Interviewer: The target is a GntR family transcriptional regulator from Alphaproteobacteria: MSMDNDVPGDVPGDVSGDIPAAAPRRRRTVPPPPLAEMAVDRLRSMIIYGELPPSARLIEPELSEKLGISRTPLREALKLLAADGLVMLRPNRNAIVAPLDADELIHLFEAEGCIESFAARLAAERMTAADLRRLRGFQDRIEALQGAGALEEYFSINQKIHRLIVSGAKNPALVDAHDRLLGRLARARYFALGAQGRWKESVLEHREILVAMEARDGETAQRLFMHHVGRTGEVVAAACASPRARRAV

The starting design is a 67-residue minibinder: SKAKKAFEQIKEARRKIVKQAKERGEPDGLTADQRLRFFMMAQNIVRKNGLSEGSADYLIDLLEQAE

The two are predicted to dock like this:
Amino acid sequence: MSMDNDVPGDVPGDVSGDIPAAAPRRRRTVPPPPLAEMAVDRLRSMIIYGELPPSARLIEPELSEKLGISRTPLREALKLLAADGLVMLRPNRNAIVAPLDADELIHLFEAEGCIESFAARLAAERMTAADLRRLRGFQDRIEALQGAGALEEYFSINQKIHRLIVSGAKNPALVDAHDRLLGRLARARYFALGAQGRWKESVLEHREILVAMEARDGETAQRLFMHHVGRTGEVVAAACASPRARRAV
Amino acid sequence: SKAKKAFEQIKEARRKIVKQAKERGEPDGLTADQRLRFFMMAQNIVRKNGLSEGSADYLIDLLEQAE
Repeated sequence: MSMDNDVPGDVPGDVSGDIPAAAPRRRRTVPPPPLAEMAVDRLRSMIIYGELPPSARLIEPELSEKLGISRTPLREALKLLAADGLVMLRPNRNAIVAPLDADELIHLFEAEGCIESFAARLAAERMTAADLRRLRGFQDRIEALQGAGALEEYFSINQKIHRLIVSGAKNPALVDAHDRLLGRLARARYFALGAQGRWKESVLEHREILVAMEARDGETAQRLFMHHVGRTGEVVAAACASPRARRAV
Repeated sequence: SKAKKAFEQIKEARRKIVKQAKERGEPDGLTADQRLRFFMMAQNIVRKNGLSEGSADYLIDLLEQAE
């Protein structure tokens, strides 16, 4: 009996402070205390990378010890993660990692495709030269990735690429809509990138998108981005299908 | 070997999901939600055992072929 959800995890989410200023990291309300913010980041990473799988019980004494924090900042972190849809609070019971809903995820990928592809169209016209240089810098980094940890690093940079493009649309309403989707899709996006060959295919898709962005070709950027998100959704849908349906493909 | 250890852990993860579903009176076989959860657990298992990310797909296919 070795299946175990309480393995200590690394904190992969704290890779940089270079998130675009136009996309706030959190809500506009009072920021959480520093310990609660650290706990949120670490727990989010553990949930996204599957160390705390869907429906796993979140046992506060174990998490408090693992994270090196007391009960109060831990409970604050769990409330924030529940607001993001990663945790489900239960009255008089341990919180759990939010269960998955495969039908909901498919619908969320469709919405993500709509929002991100149209944002890419606008961003092709509206990004500054400095924004495009940052986007090129991210592309160079992901094309150089290899070896152990490359998938996790790709996922982190990929999140920044998508946020930079959406913020480059210069439309706060699109940023707000995108932010509401991110937490709910993160686990499934990471999962999809871990499928054999998918994240390297994704790197090539981003190369094509960057070329369209540098050419200021909004229609091509929109089409390529819709395809890119659609490929991710297809990987998730294939995993949900019965073994017979998967084999027929 | 790392692959054998990961395979046994993946088999156990699937067995636990099936057992919990039976205890709740749910149908035989994995629902879409349970399959996705299982695949995410398998990816973490191969990562913890130092295997490449594509190993999870391979080991799941191997397990499904054995049925």

How does it sit?

Designer: Every structure and binding outcome here is computed, not measured. The binder's second helix makes most of the interface. Its Leu36, Phe39, Met40 and Gln43 gather around target Phe191, with Leu36 and Met40 also reaching target Leu100. Binder Asp33, Arg35 and Arg37 hydrogen-bond to the target's backbone, and binder Arg47 forms a salt bridge with target Glu152. The third helix adds contacts, including a salt bridge from its Glu64 to target Arg246. Each mutant is made from the template, meaning the best design so far.

Interviewer: What happens with D33M+F39A+E64A?

Designer: Predicted affinity falls sharply. The mutations remove an aspartate bonded to the backbone of target Ala102, a ring lying against target Phe191, and the salt bridge to target Arg246. The mutant cannot be placed reliably, and the three losses cannot be separated.

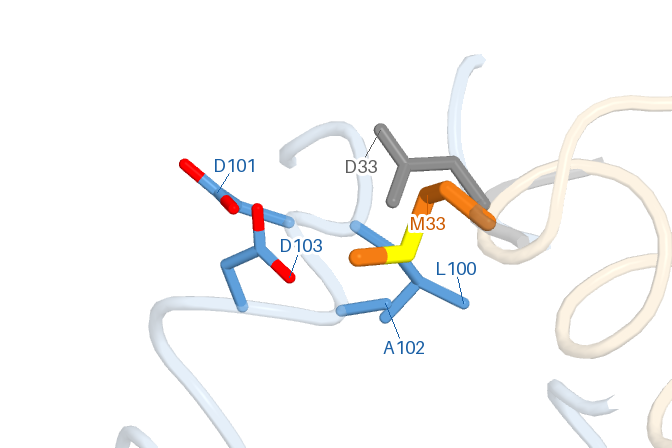
D33M near target Asp101 and Ala102, with the mutant laid onto the earlier design's pose, the old side chain gray, the new one orange and target residues blue. Dashes in these pictures mark polar contacts in a single prediction; the text follows the consensus of the predictions, so the two can differ.

Interviewer: And N44Y?

Designer: The modelled interface improves, and this becomes the template. Binder Asn44 rests on target Gly50, while tyrosine covers both Gly50 and Glu51. Glycine leaves the backbone exposed, which probably suits a broad, flat ring.

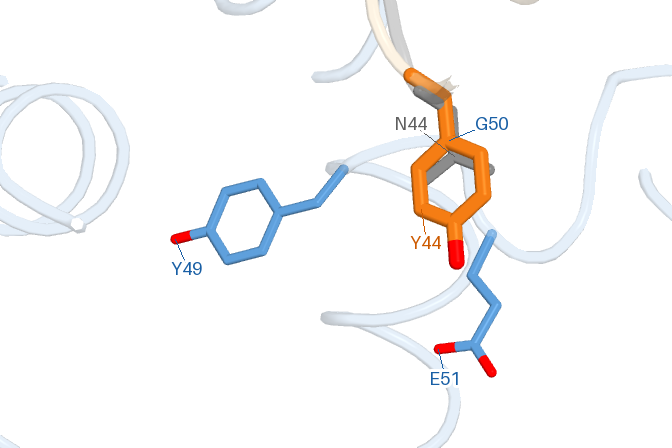
N44Y beside target Tyr49, Gly50 and Glu51.

Interviewer: How about R35K+M40A+E53R?

Designer: It ranks far worse, with no dependable placement. In the template, Arg35 bonds to the backbone of target Ala239 and Ala241, Met40 lies against target Leu100 and Phe191, and Glu53 meets target Trp199. Lysine offers fewer hydrogen-bond donors, alanine fills less space, and E53R reverses a charge. Any of these could contribute.

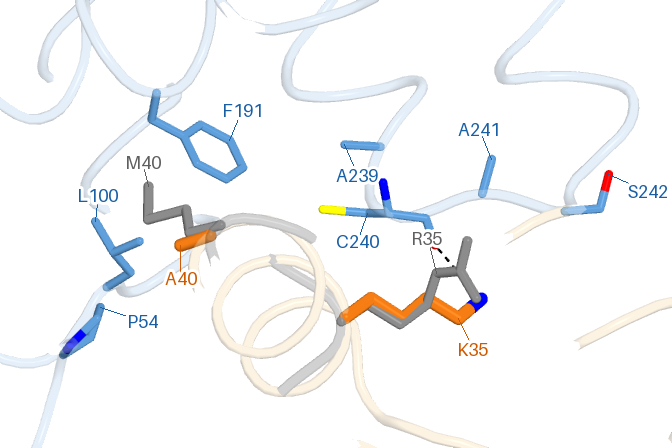
R35K+M40A with target Leu100, Phe191 and Ala239 through Ser242.

Interviewer: What does R37T do?

Designer: Predicted affinity holds level, so the template stays. Threonine gives up arginine's hydrogen bond to the backbone of target Pro54 but still touches that proline, and binder Asp33 gains contact with target Leu100. That hydrogen bond appears dispensable.

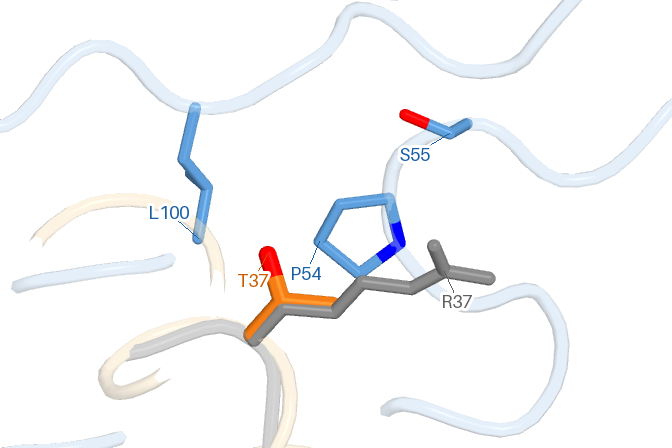
R37T near target Pro54, Ser55 and Leu100.

Interviewer: And D33F+R35A+R47Q?

Designer: By the model, it is far less likely to bind, and its position is uncertain. The side chains bonding to the backbone of target Ala102, Ala239 and Ala241 are gone, and neutral glutamine cannot keep the salt bridge to target Glu152. Losing several polar anchors together is a plausible cause.

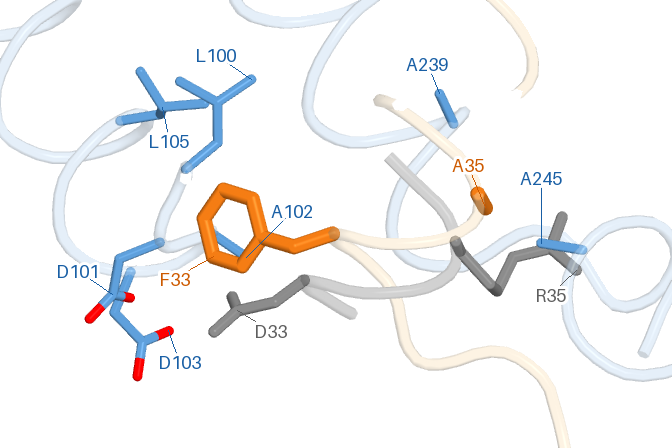
D33F+R35A near target Asp101, Ala102 and Ala239.

Interviewer: What about A32G+Y44E+D57P?

Designer: The modelled interface deteriorates badly, leaving no trustworthy arrangement to inspect. Binder Ala32 loses the methyl group near target Cys240, and an acid replaces the ring beside target Glu51, inviting repulsion. Proline replaces binder Asp57, which bonds to the backbone of target Gln196. Glycine and proline may also unsettle the helices.

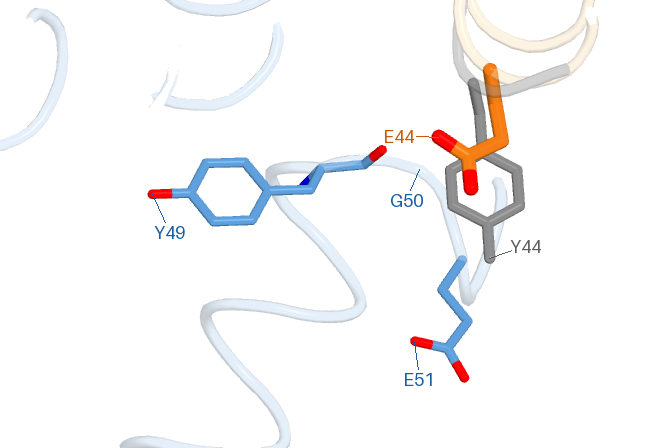
Y44E beside target Tyr49, Gly50 and Glu51.

Interviewer: How does D33K fare?

Designer: It ranks worse. Binder Asp33 sits near target Asp101, so a positive charge might seem attractive. Yet lysine only grazes target Pro99 and Leu100 and loses the backbone bond to Ala102. Binder Leu36 also leaves target Val236, though binder Arg47 gains contact with target Tyr49. A short hydrogen-bond acceptor seems more useful here than an opposite charge.

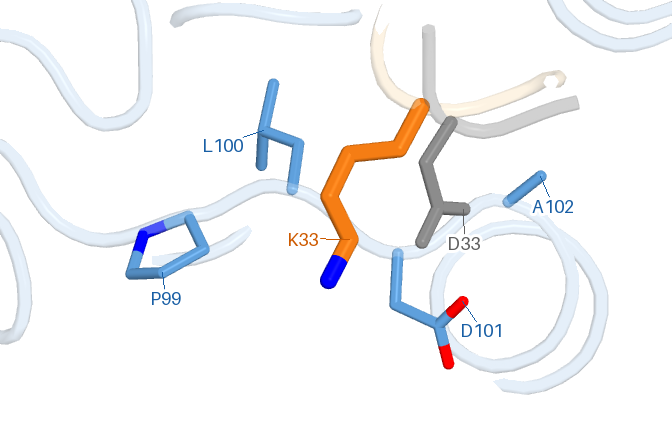
D33K with target Pro99 through Ala102.

Interviewer: And M40F?

Designer: The ranking hardly moves, and methionine stays. Phenylalanine keeps the same target neighbours and adds Ala188, but binder Arg37 and Met41 stop packing against target Pro54 and Pro53, respectively. The gain and losses may cancel.

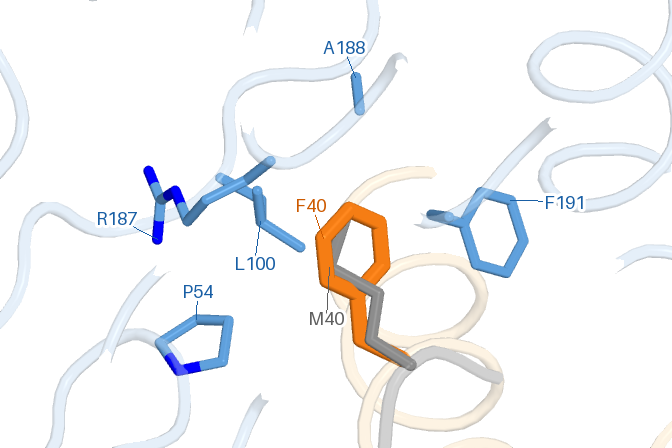
M40F among target Pro54, Leu100, Arg187, Ala188 and Phe191.

Interviewer: What comes of A32P+R37T+F39H?

Designer: Predicted affinity rises, and all three enter the template. Proline brushes target Cys240 more lightly than alanine, threonine stays on target Pro54, and histidine keeps phenylalanine's contacts with target Phe191 and Ala239. Binder Asp33 gains target Leu100, while binder Arg35 loses its bond to target Ala239. These contacts do not readily explain the gain. R37T alone is neutral, which points to the other mutations or the combination.

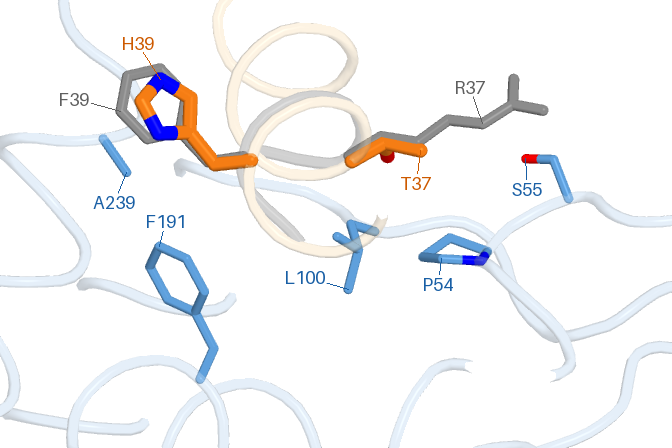
F39H+R37T near target Pro54, Phe191 and Ala239.

Interviewer: What about R35I+Q43I+R47I?

Designer: This mutant ranks far worse. Binder Ile35 loses the backbone bond to target Ala241. Binder Ile43 still meets target Phe191 and Gly194, but without glutamine's hydrogen bond. Binder Ile47 only skims the target, giving up the salt bridge to its Glu152 and bonds to its Tyr49 and Tyr190. Short hydrophobic side chains apparently cannot replace this set of long polar ones.

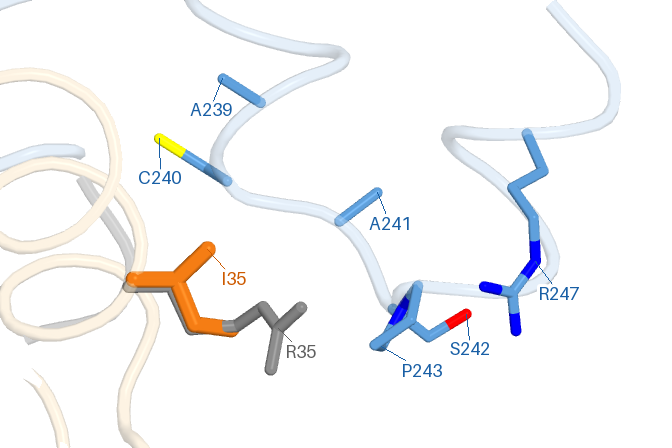
R35I beside target Ala239 through Pro243.

Interviewer: And L36F+M41E+D57G?

Designer: Predicted affinity falls. Binder Phe36 reaches more of the target, adding Leu105, Ala188 and Ala239, but binder Asp33 and Met40 lose target Leu100, and binder Thr37 loses target Pro54. The larger ring may push its neighbours away, though it is not tested alone. Binder Glu41 keeps the contact with target Pro53, while Gly57 makes no lasting contact and may loosen the binder's helix.

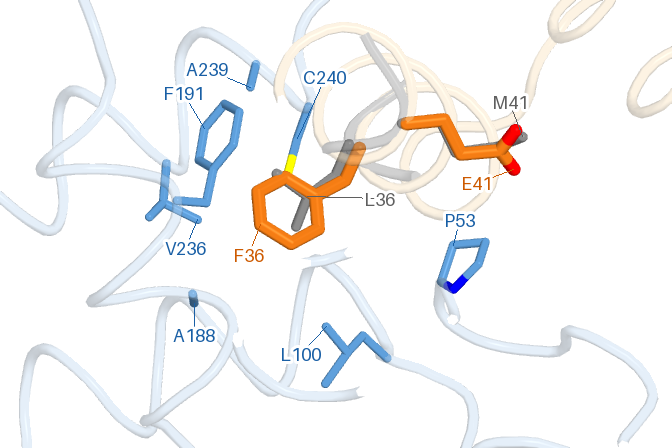
L36F+M41E with target Pro53, Leu100, Phe191 and Val236.

Interviewer: How does Q43H+Y44R+D57V compare?

Designer: The model finds it less likely to bind. Histidine loses the backbone bond to target Phe191. Binder Arg44 bonds to the backbone of target Tyr49, while binder Arg47 loses that bond, its salt bridge to target Glu152 and its bond to target Tyr190. The two arginines may compete. Valine, like the aspartate it replaces, has only a glancing contact with target Gln196.

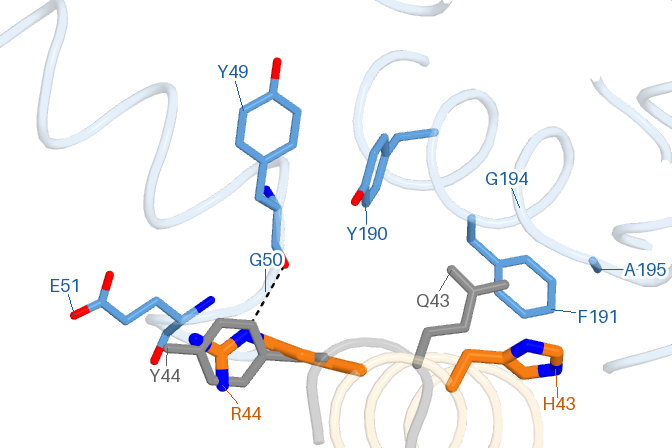
Q43H+Y44R near target Tyr49, Glu51, Phe191 and Ala195.

Interviewer: What happens with K4E+D33S+T37E?

Designer: Predicted affinity is essentially unchanged, so none is kept. Binder position 4 has no lasting target contact either way. Serine preserves the bond to target Ala102 without putting a negative charge near target Asp101, and glutamate still rests on target Pro54. The mutations could each be neutral or offset one another.

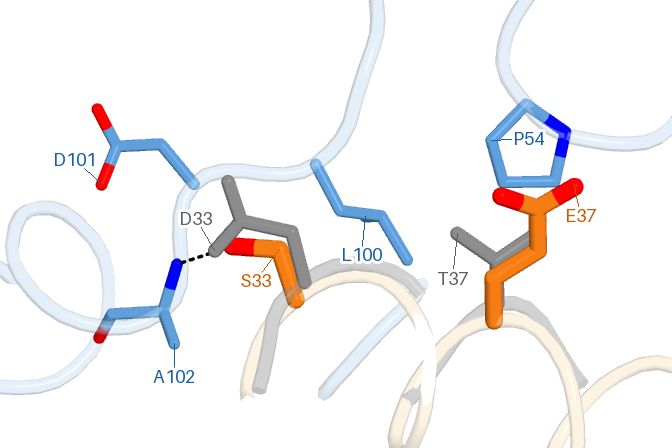
D33S+T37E with target Pro54, Asp101 and Ala102.

Interviewer: And D33S+E53A+Y58P?

Designer: It ranks better and becomes the template. Serine again keeps the bond to target Ala102 while removing the like-charge pairing. Binder Ala53 sits on target Gly194, whereas glutamate touches target Trp199, and binder Pro58 grazes target Gln196, whereas tyrosine has no steady contact. A new backbone-to-backbone hydrogen bond joins binder Gly54 to target Gly194. The third helix may be settling closer, but no single mutation can take the credit.

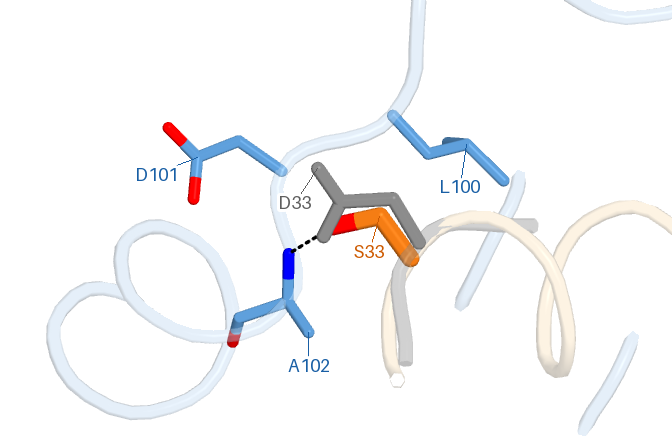
D33S beside target Leu100, Asp101 and Ala102.

Interviewer: What does G54E do?

Designer: It ranks about level, so glycine stays. Glutamate keeps the backbone bond to target Gly194, touches target Gln196 and bonds to the backbone of target Gly197. The cost of restraining and desolvating a charged side chain may offset those additions.

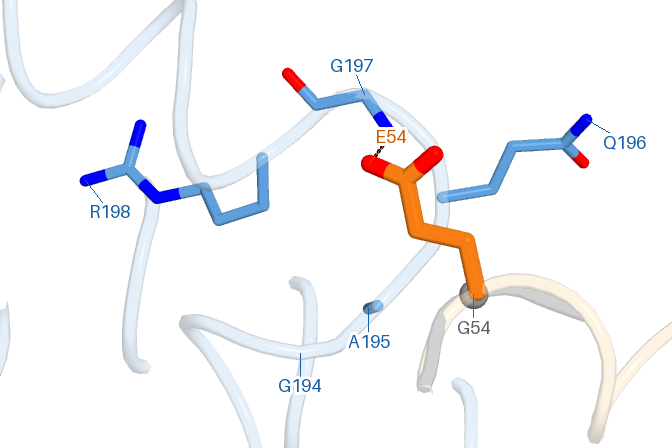
G54E with target Gly194 through Arg198.

Interviewer: And P32A+R35N+T37Y?

Designer: Predicted affinity stays much the same, as does the choice of template. Alanine, like proline, touches target Cys240. Asparagine trades arginine's wider contacts and backbone bond to target Ala241 for a backbone bond to Cys240, and removes a positive charge near target Arg246. Tyrosine keeps target Pro54 and adds Leu100. These exchanges seem to balance.

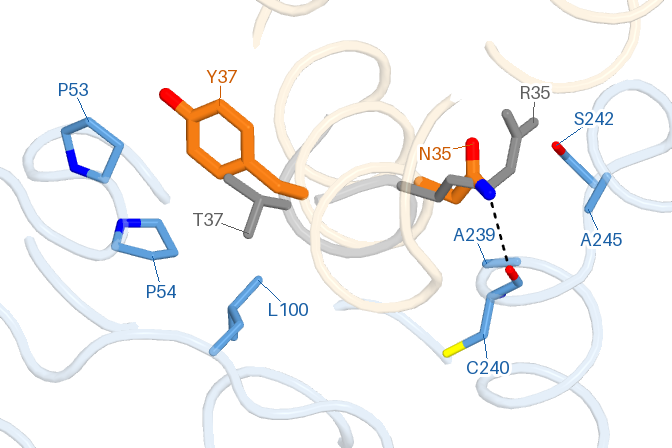
R35N+T37Y near target Pro54, Leu100 and Cys240.

Interviewer: Which design is best overall?

Designer: The one carrying A32P+D33S+R37T+F39H+N44Y+E53A+Y58P. It ranks far better than the start, and its interface is predicted with confidence. Its sequence is: SKAKKAFEQIKEARRKIVKQAKERGEPDGLTPSQRLTFHMMAQYIVRKNGLSAGSADPLIDLLEQAE

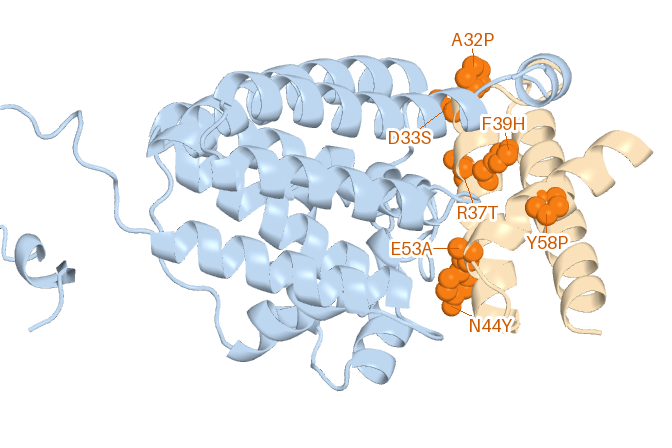
The whole final complex, with the target pale blue, the binder pale orange and side chains that differ from the start as orange spheres.

Interviewer: What does this target want from a binder?

Designer: The predictions favor a hydrophobic centre flanked by polar anchors. Binder Leu36 and Met40 cover target Leu100 and Phe191, beside a ring at binder position 39. Phenylalanine is tolerated at 40 but brings no gain. Binder Tyr44, over target Gly50 and Glu51, is the one improvement traced to a single mutation.

Around that centre, they favor a short hydrogen-bond acceptor at binder position 33, side chains that bond to the target's backbone at 35 and 43, and arginine at 47 for target Glu152. The best design also bonds its Gly54 backbone to target Gly194 and pairs its Glu64 with target Arg246. Binder position 37 accepts varied side chains.

On the binder, the predictions argue against lysine at 33 and against stripping several polar anchors at once. Alanine at 39 or 40, extra bulk at 36, a charge at 44 and replacing Asp57 also warrant caution, though each is seen only alongside other mutations.